Substitutions in an antibody Fv against a DUF3102 domain-containing protein

The target, a DUF3102 domain-containing protein: MVKNADGLDLDALLDQIEKEMKQAPEQKQWAMNHCLAEIGIRHPEFRKRAIGIGERLAVLIDYPASPGCTPPYAPVWITEMVRRREETGRP

The starting Fv, numbered sequentially along each chain: VH: EVQLVESGGGLVQPGGSLRLSCAASGYTFIIYYINWVRQAPGKGLEWVGRIYPGDGKTQYSGKFKGRFTISADTSKNTAYLQMNSLRAEDTAVYYCARAGYLDYPEIDVWGQGTLVTVSS VL: DIQMTQSPSSLSASVGDRVTITCRSSQSVLYSNGTNYLEWYQQKPGKAPKLLIYKASTLESGVPSRFSGSGSGTDFTLTISSLQPEDFATYYCFQDYSLPYTFGQGTKVEIK

Modelled complex:
């Protein structure tokens, strides 16, 4: 699991994902996509960037999801997980 | 390229109805809010309401007394503003505008606007 | 509802001038996590508004560094450090702290 508190490590990791994920072999691509989603879910300060990377790369954008399952496309995965946990904290 | 394009504006009589469309492209439609904002000629900006297309939930300024309804068709990446019982004071340019979820609610992309004129 | 009041309503300035526009909210827009939910928009005649500053002080990507935002709670300022010809426009503050969302009345910046 990625460290909670080191923004520098997460910056570098997102840079690596943006540069490498689209062209990665399938197994690595899935692992990188999972990492991208976890960063966006767990770290509000990186969420906008993580969603943006996912939208630009479009990895797994068309992958089918079973009813009731969260799609693996990172922008949707991040947003759905955050919605389920944090129904607006502002009025 | 993220793009919003409004259409459907025009001239309408008081008491009439009009439906505006907001065609969205270049981004994941279901995870961003679409706001409607209007601007009467020579006046400032006024927030009308918004929809989250992912769940269809809407919020409105209370000023409209249920006369306006916001909806979205996720199969067409399009949001709509249905305006009923129109009044002269509803004359304005109507913009659709994209905003992020919860942590990033700022409007970051605007359409070009469509003019609605309510006149006898 | 939160009312947003800008000052001045209009101003005249020359290229190169430092311009300051203020925005006051009738209630605090500072959230418990330290975030001010306050934006600044620029609008030129016949065009849609454009985001300049979000969360009171964060510059939107692609916006020139001569623009800056400051303030917290109820009092906010947009500053243009050296006015350029393309900066003659109307500026609006906007709160997205609580529904319904509201704009200030606008500040028109004109050529002197």
């Amino acid at each position: 699991m990625v460290k909670n508190a080191d923004g520098l490590d997460l910056d570098a990791l997102l840079d690596q994902i943006e540069k490498e994920m689209k062209q990665a072999p399938e197994q690595k691509q899935w692992a990188m996509n999972h990492c991208l989603a976890e960063i966006g879910i767990r770290h509000p300060e990186f969420r906008k960037r993580a969603i943006g990377i996912g939208e630009r790369l479009a990895v797994l954008i068309d992958y089918p999801a079973s009813p009731g399952c969260t799609p693996p496309y990172a922008p949707v995965w991040i947003t759905e997980m955050v919605r389920r946990r944090e129904e607006t904290g502002r009025p | 390229e993220v793009q919003l394009v409004e259409s459907g504006g025009g001239l309408v009589q008081p008491g009439g109805s009009l439906r505006l469309s907001c065609a969205a492209s270049g981004y994941t439609f279901i995870i961003y809010y679409i706001n409607w904002v209007r601007q009467a000629p020579g006046k400032g900006l006024e927030w009308v309401g918004r929809i989250y297309p992912g769940d269809g939930k809407t919020q409105y300024s209370g000023k409209f007394k249920g006369r306006f309804t916001i909806s979205a068709d996720t199969s067409k990446n399009t949001a709509y503003l249905q305006m009923n019982s129109l009044r002269a004071e509803d004359t304005a340019v109507y913009y659709c505008a994209r905003a992020g979820y919860l942590d990033y609610p700022e409007i970051d992309v605007w359409g070009q606007g469509t003019l609605v004129t309510v006149s006898s | 509802d939160i009312q947003m009041t800008q000052s001045p309503s209009s101003l005249s300035a020359s290229v190169g001038d430092r311009v300051t526009i203020t925005c006051r909210s009738s209630q605090s827009v500072l959230y418990s996590n330290g975030t001010n939910y306050l934006e600044w928009y620029q609008q030129k005649p016949g065009k849609a508004p454009k985001l300049l500053i979000y969360k009171a002080s964060t510059l939107e990507s692609g916006v020139p560094s001569r623009f800056s935002g400051s303030g917290s709670g109820t009092d906010f300022t947009l500053t243009i450090s050296s006015l350029q010809p393309e900066d003659f426009a109307t500026y609006y503050c906007f709160q997205d702290y609580s529904l319904p969302y509201t704009f200030g009345q606008g500040t028109k910046v004109e050529i002197k």

However plausible they seem, all structures and binding effects here are computed, not measured.

1. H:T28S changes CDR-H1 (H: and L: mark the binder's heavy and light chains, and unprefixed residues are the target's). The threonine hydrogen-bonds to E55 and Y73 and rests against the Y73 ring. The H:T28S form of the binder is predicted to grip the target less tightly, so the starting design remains the running best. No reliable pose emerges. Serine keeps the hydroxyl but lacks the methyl group, which may help both to orient that hydroxyl and to cover Y73.

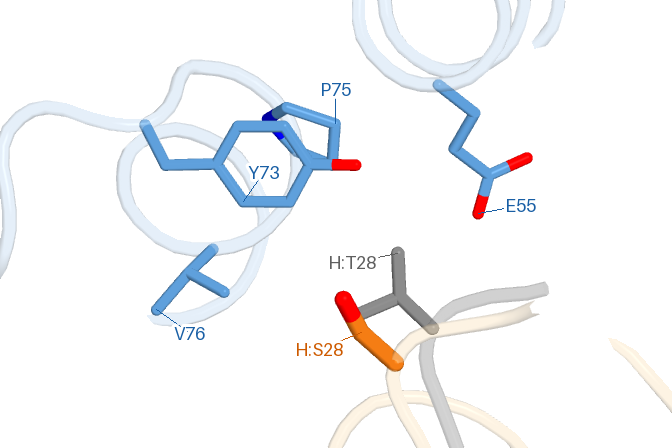
H:T28S near E55, Y73, P75 and V76, with the old side chain gray, the new one orange and target residues blue. Each close-up shows one of several predicted models, with close polar atoms joined by dashes; the discussion ignores those that don't recur across predictions.

2. L:D96G removes a CDR-L3 aspartate that only grazes R90. Its predicted effect is to strengthen binding, and this design becomes the running best. The glycine makes no lasting contact, but H:Y101 gains packing against T79 and a backbone hydrogen bond to R90, and H:T28 settles against E55. Meanwhile, H:Y52 loses its packing with R83, and H:Y104 with K48. The benefit seems indirect, perhaps because glycine lets neighboring loops reseat.

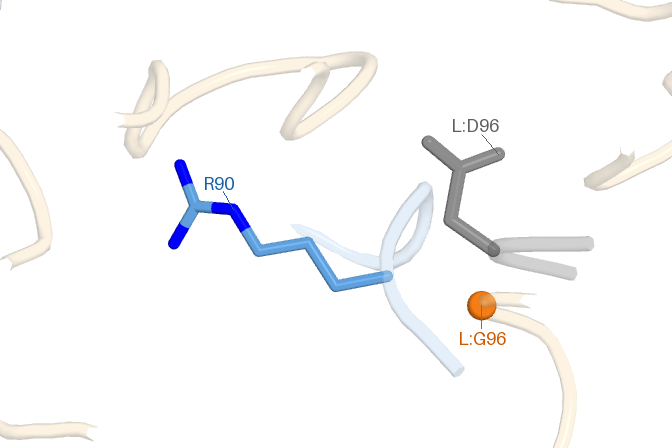
L:D96G beside R90.

3. H:D103K reverses the charge of a CDR-H3 aspartate that forms a salt bridge with R47. Following this substitution, the modelled complex shows severely impaired binding, and its arrangement is uncertain. Lysine probably turns an attraction to R47 into a repulsion.

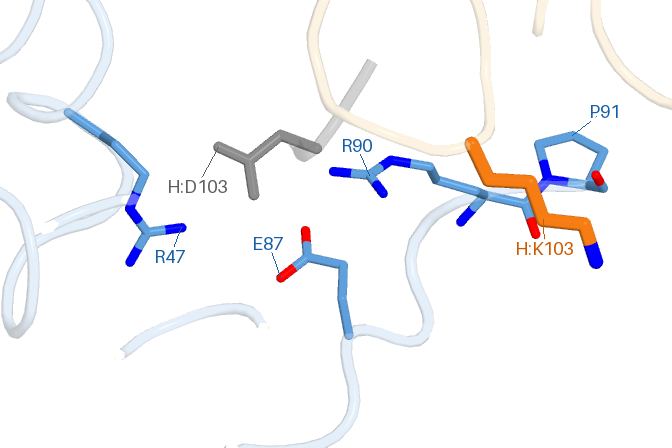
H:D103K overlaid on the earlier design's pose, with R47, E87, R90 and P91.

4. H:I31V and H:E106D each shorten a side chain by one carbon. H:I31, in CDR-H1, lies against P75, V76 and T79, while H:E106, in CDR-H3, forms a salt bridge with K48. With both applied, predicted binding is greatly reduced, and no dependable pose is found. Each keeps its chemical character, so reach may be the problem, though either substitution could be responsible.

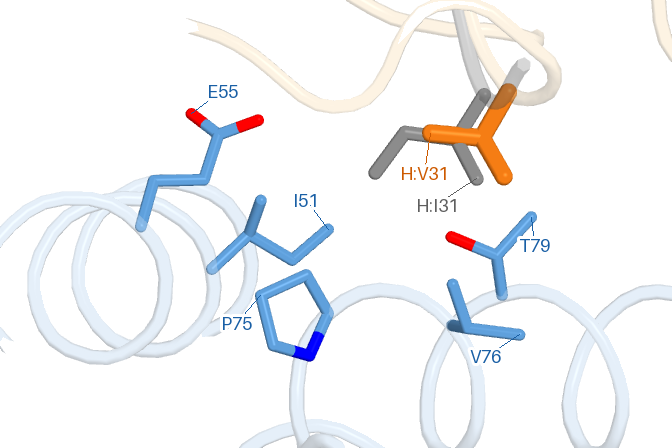
H:I31V overlaid on the earlier design's pose, with I51, E55, P75, V76 and T79.

5. H:Y101W and L:Y101T replace tyrosines in CDR-H3 and CDR-L3. H:Y101 leans on T79 and R90 and hydrogen-bonds to R90 through its backbone, whereas L:Y101 has no persistent target contact. With the pair in place, the binder is predicted to fall far short of the running best, and it cannot be placed with confidence. The larger tryptophan may crowd the interface, but the threonine could also disturb the loops from behind.

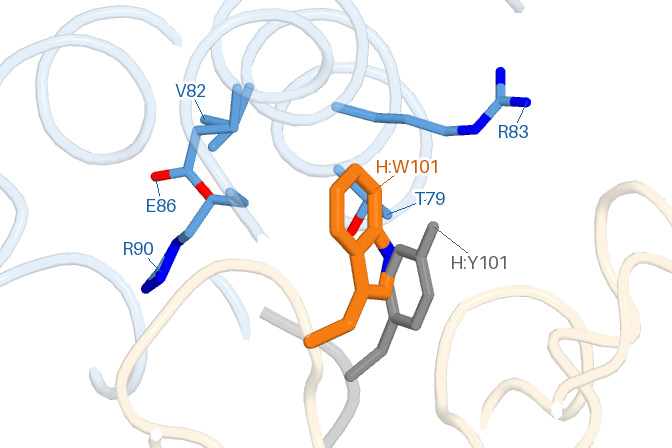
H:Y101W among T79, V82, R83, E86 and R90.

6. H:Y27K replaces a CDR-H1 tyrosine that just brushes E55, and H:D103Y replaces the partner of R47. This form of the binder is expected to grip the target far less tightly. Its pose is unresolved. Losing the salt bridge would fit step 3, although removing the ring at H:27 may matter too. Offering a positive charge near E55 does not rescue the pair.

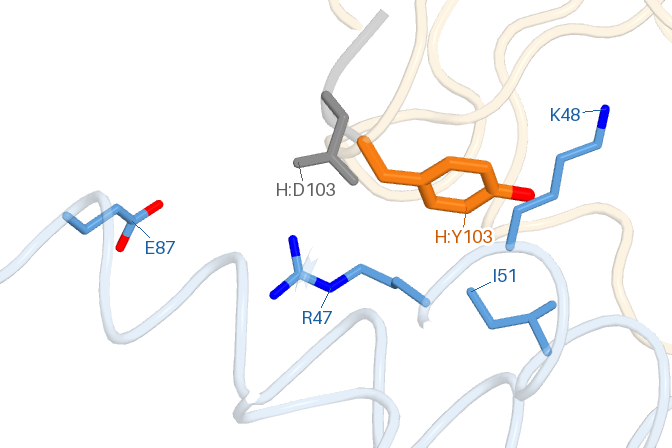
H:D103Y with R47, K48, I51 and E87.

7. H:Y32H alters a CDR-H1 tyrosine that both hydrogen-bonds to E55 and lies against it. What this does to modelled binding is weaken it sharply, leaving no trustworthy pose. Histidine is aromatic and can donate a hydrogen bond, but it is shorter, so it probably cannot reach the carboxylate while covering the same surface.

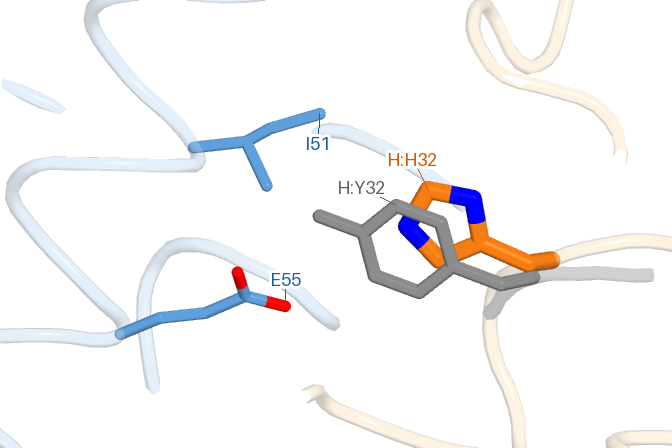
H:Y32H beside I51 and E55.

8. H:L102F and H:D103L change adjacent CDR-H3 residues. H:L102 nestles against R47, T79 and V82, and H:D103 pairs with R47. Following these substitutions, the complex is predicted to show much poorer binding, with no clear docking arrangement. Leucine cannot replace the aspartate's charge, and phenylalanine may be too bulky for the space beside V82. Their separate costs are unknown.

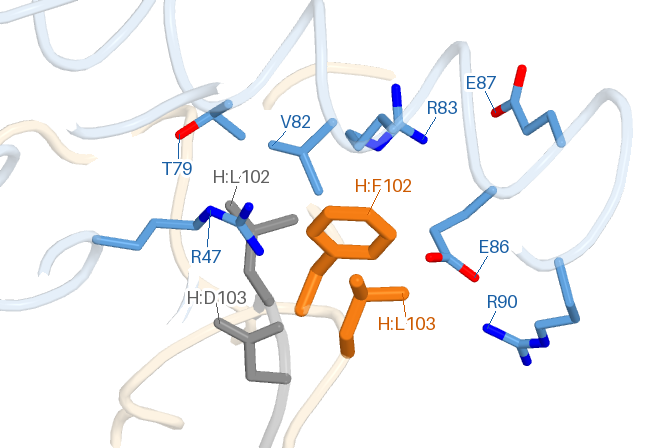
H:L102F and H:D103L near R47, T79, V82, R83 and E86.

9. H:T28Y enlarges the threonine that bonds to E55 and Y73, while H:Y101D puts an acid in place of the ring against T79 and R90. With both applied, computed binding drops steeply, and the pose is in doubt. Tyrosine would carry its hydroxyl well beyond the threonine's, and aspartate offers little packing surface. Either could account for the loss.

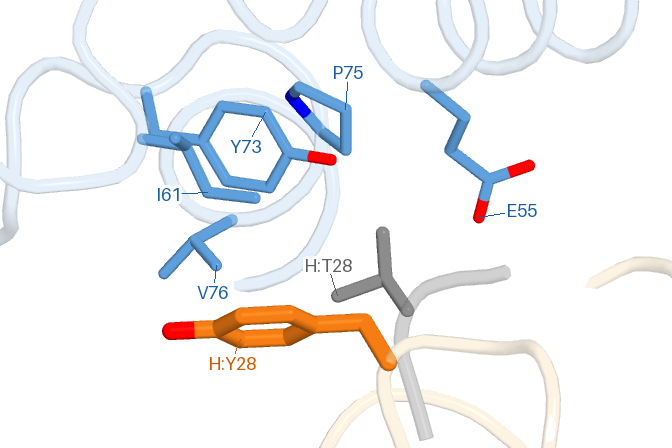
H:T28Y with E55, I61, Y73, P75 and V76.

10. H:Y27F removes the hydroxyl from the tyrosine skimming E55, and L:Y97L replaces a CDR-L3 tyrosine that only just meets P91. With these in place, the binder is predicted to outperform the running best, and both are carried forward. H:F27 still makes only slight contact with E55, but L:L97 now fits against P91. Leucine plausibly suits the proline's nonpolar ring, though neither substitution is tested alone.

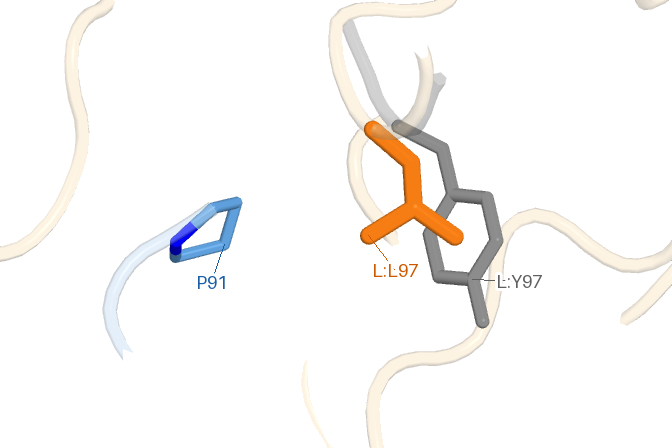
L:Y97L beside P91.

11. L:Y101N replaces a tyrosine that now lightly touches P91. This form is predicted to grip the target about as tightly, and the running best stays unchanged. Asparagine has no consistent target contact, and H:Y101 loses its packing against T79. The light-chain ring thus seems dispensable, which casts more suspicion on H:Y101W in step 5, although that step used threonine here.

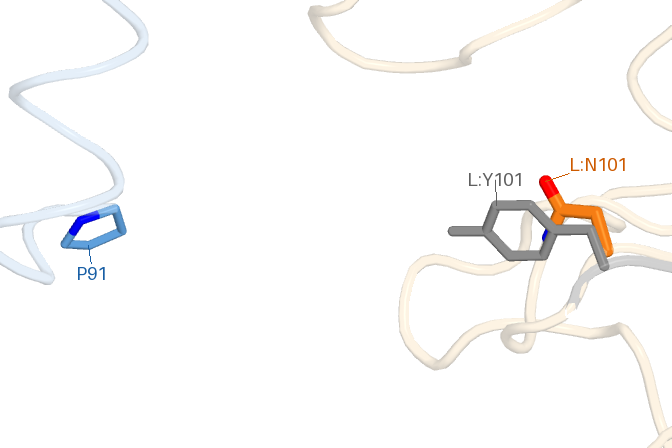
L:Y101N beside P91.

12. H:F27I exchanges the ring at the edge of E55 for a branched aliphatic side chain. The computed effect is to weaken binding greatly. Isoleucine grazes E55 just as phenylalanine does, while H:Y101 loses contact with T79 and H:D103 no longer sits near the like charge of E86. These contacts explain little, since the T79 contact also disappears in step 11 without evident cost. An aromatic ring at H:27 may instead support the shape of CDR-H1.

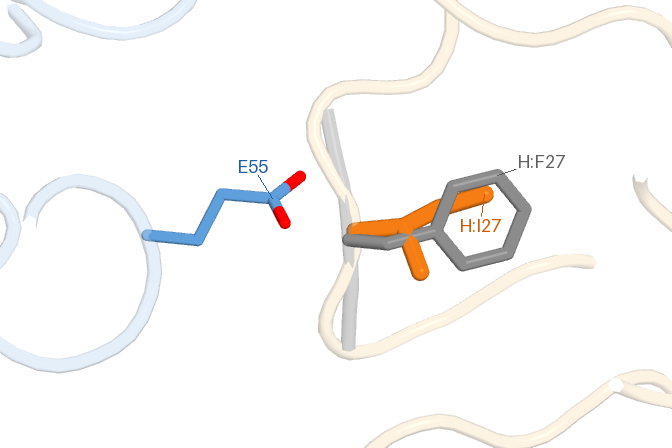
H:F27I beside E55.

13. H:F27E and H:T28W replace both that ring and the threonine bonded to E55 and Y73. Following the two substitutions, the modelled complex shows badly impaired binding and has no credible pose. Glutamate removes the ring and may repel E55, while tryptophan trades a small hydroxyl-bearing side chain for a bulky one. Earlier steps suggest that both positions are sensitive.

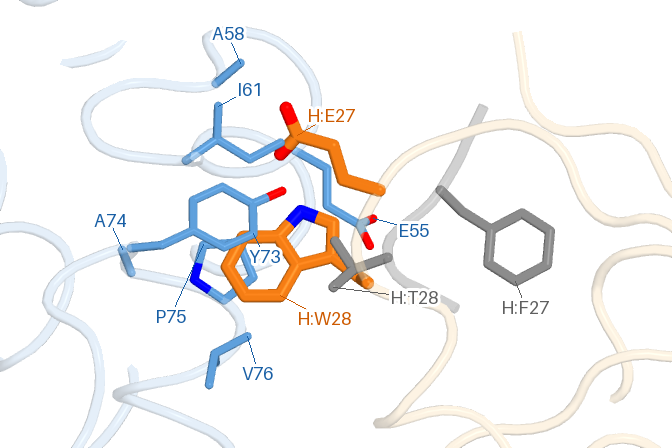
H:F27E and H:T28W overlaid on the earlier design's pose, near E55, A58, Y73, P75 and V76.

14. H:I31K puts a charge where isoleucine covers P75, V76 and T79, and H:Y52N shrinks a CDR-H2 tyrosine in marginal contact with T79. With both applied, binding is expected to be much reduced. The binder's placement is unclear. Lysine against a largely nonpolar patch is the likelier cause, but a contribution from H:Y52N cannot be excluded.

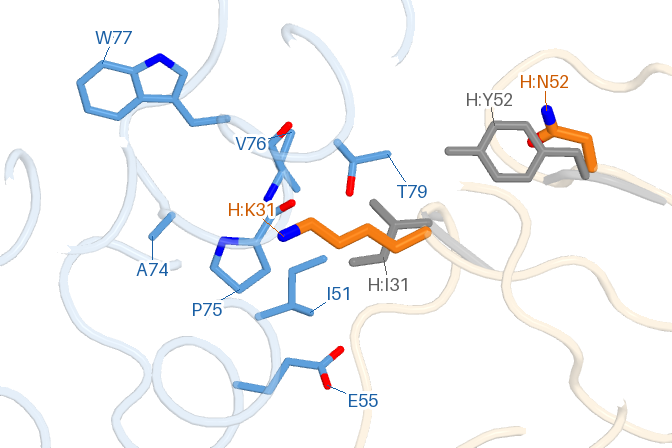
H:I31K and H:Y52N overlaid on the earlier design's pose, near E55, P75, V76, W77 and T79.

15. H:Y32I returns to the tyrosine that presses against E55 and hydrogen-bonds to it. With isoleucine in place, the binder is predicted to lag far behind the running best, without a convincing pose. Isoleucine cannot donate a side-chain hydrogen bond. Together with step 7, this suggests that the site needs tyrosine's combination of ring, length and hydroxyl.

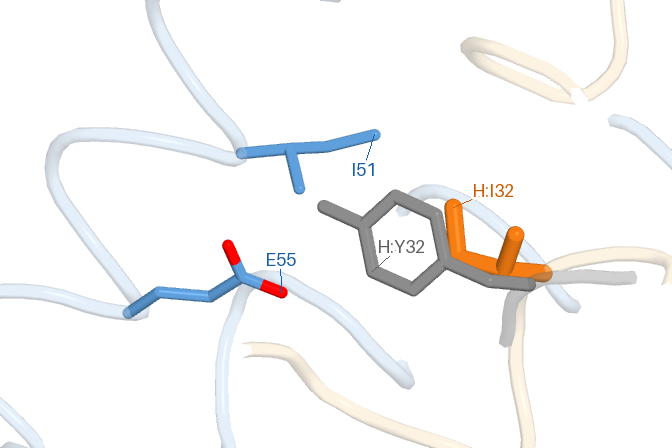
H:Y32I beside I51 and E55.

16. L:Y31R replaces a CDR-L1 tyrosine that hydrogen-bonds to the G89 backbone and rests on P91. The L:Y31R form is predicted to hold the target about as tightly, so the running best keeps its tyrosine. Arginine finds no stable partner, but H:D55 gains a salt bridge with R83. That may offset the loss, or the contacts with this target loop may simply be worth little.

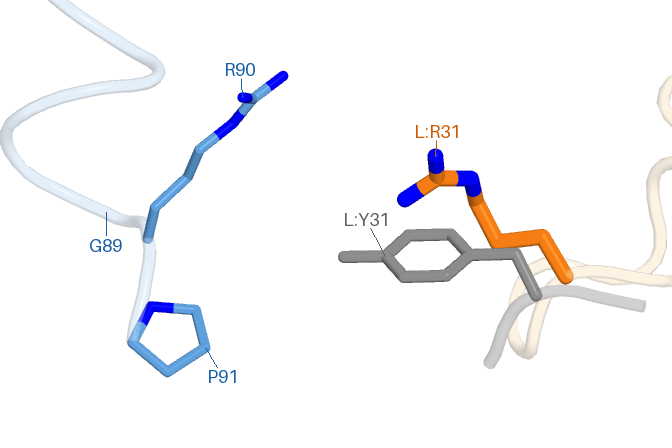
L:Y31R with G89, R90 and P91.

17. H:Y32R replaces the tyrosine bonded to E55, and H:L102Q makes the residue lying against T79 and V82 polar. Together they are predicted to weaken binding severely, and no firm pose results. Arginine could in principle pair with E55, but it may lack the tyrosine's fit, and glutamine is a poor match for valine's nonpolar surface. The blame cannot be divided.

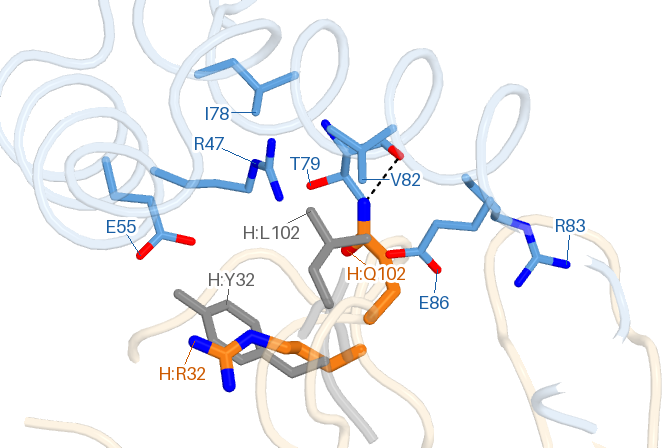
H:Y32R and H:L102Q near R47, E55, I78, T79 and V82.

18. H:E106R reverses the charge of the glutamate paired with K48. Following this substitution, the complex shows far poorer predicted binding, and its geometry is uncertain. As in step 3, a positive side chain facing a positive target residue probably replaces a salt bridge with repulsion.

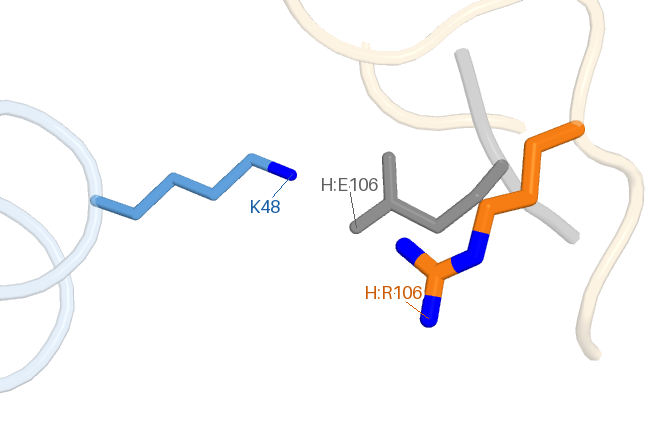
H:E106R beside K48.

The best design overall comes from step 10 and carries L:D96G, H:Y27F and L:Y97L. It is predicted to bind far better than the starting design, although its modelled interface is only moderately certain.

Its sequence is: VH: EVQLVESGGGLVQPGGSLRLSCAASGFTFIIYYINWVRQAPGKGLEWVGRIYPGDGKTQYSGKFKGRFTISADTSKNTAYLQMNSLRAEDTAVYYCARAGYLDYPEIDVWGQGTLVTVSS VL: DIQMTQSPSSLSASVGDRVTITCRSSQSVLYSNGTNYLEWYQQKPGKAPKLLIYKASTLESGVPSRFSGSGSGTDFTLTISSLQPEDFATYYCFQGLSLPYTFGQGTKVEIK

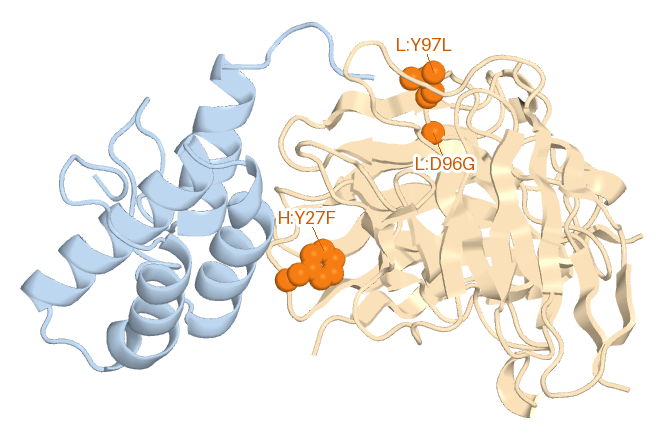
The whole final complex, with the target pale blue, the binder pale orange and the side chains that differ from the start as orange spheres.

The predictions favor a binder whose heavy chain carries most of the interface. The target's helical R47 and K48 call for acidic partners, supplied by H:D103 and H:E106. E55 and Y73 favor precisely placed hydrogen bonds, with threonine at H:28 serving both and tyrosine at H:32 serving E55. An aromatic ring at H:27 appears to matter despite its slight contact. The surface of P75, V76, T79 and V82 suits the nonpolar H:I31 and H:L102, with H:Y101 alongside, though these three are only ever changed in combination with other positions.

The light chain looks more forgiving. The predictions favor glycine at L:96 and, less certainly, leucine at L:97 against P91, while L:31 tolerates arginine and L:101 asparagine. They argue against positive charges facing R47 or K48, against losing the ring at H:27, and against even conservative replacements of H:T28 or H:Y32. More tentatively, they discourage charged, polar or oversized substitutes at the nonpolar contacts.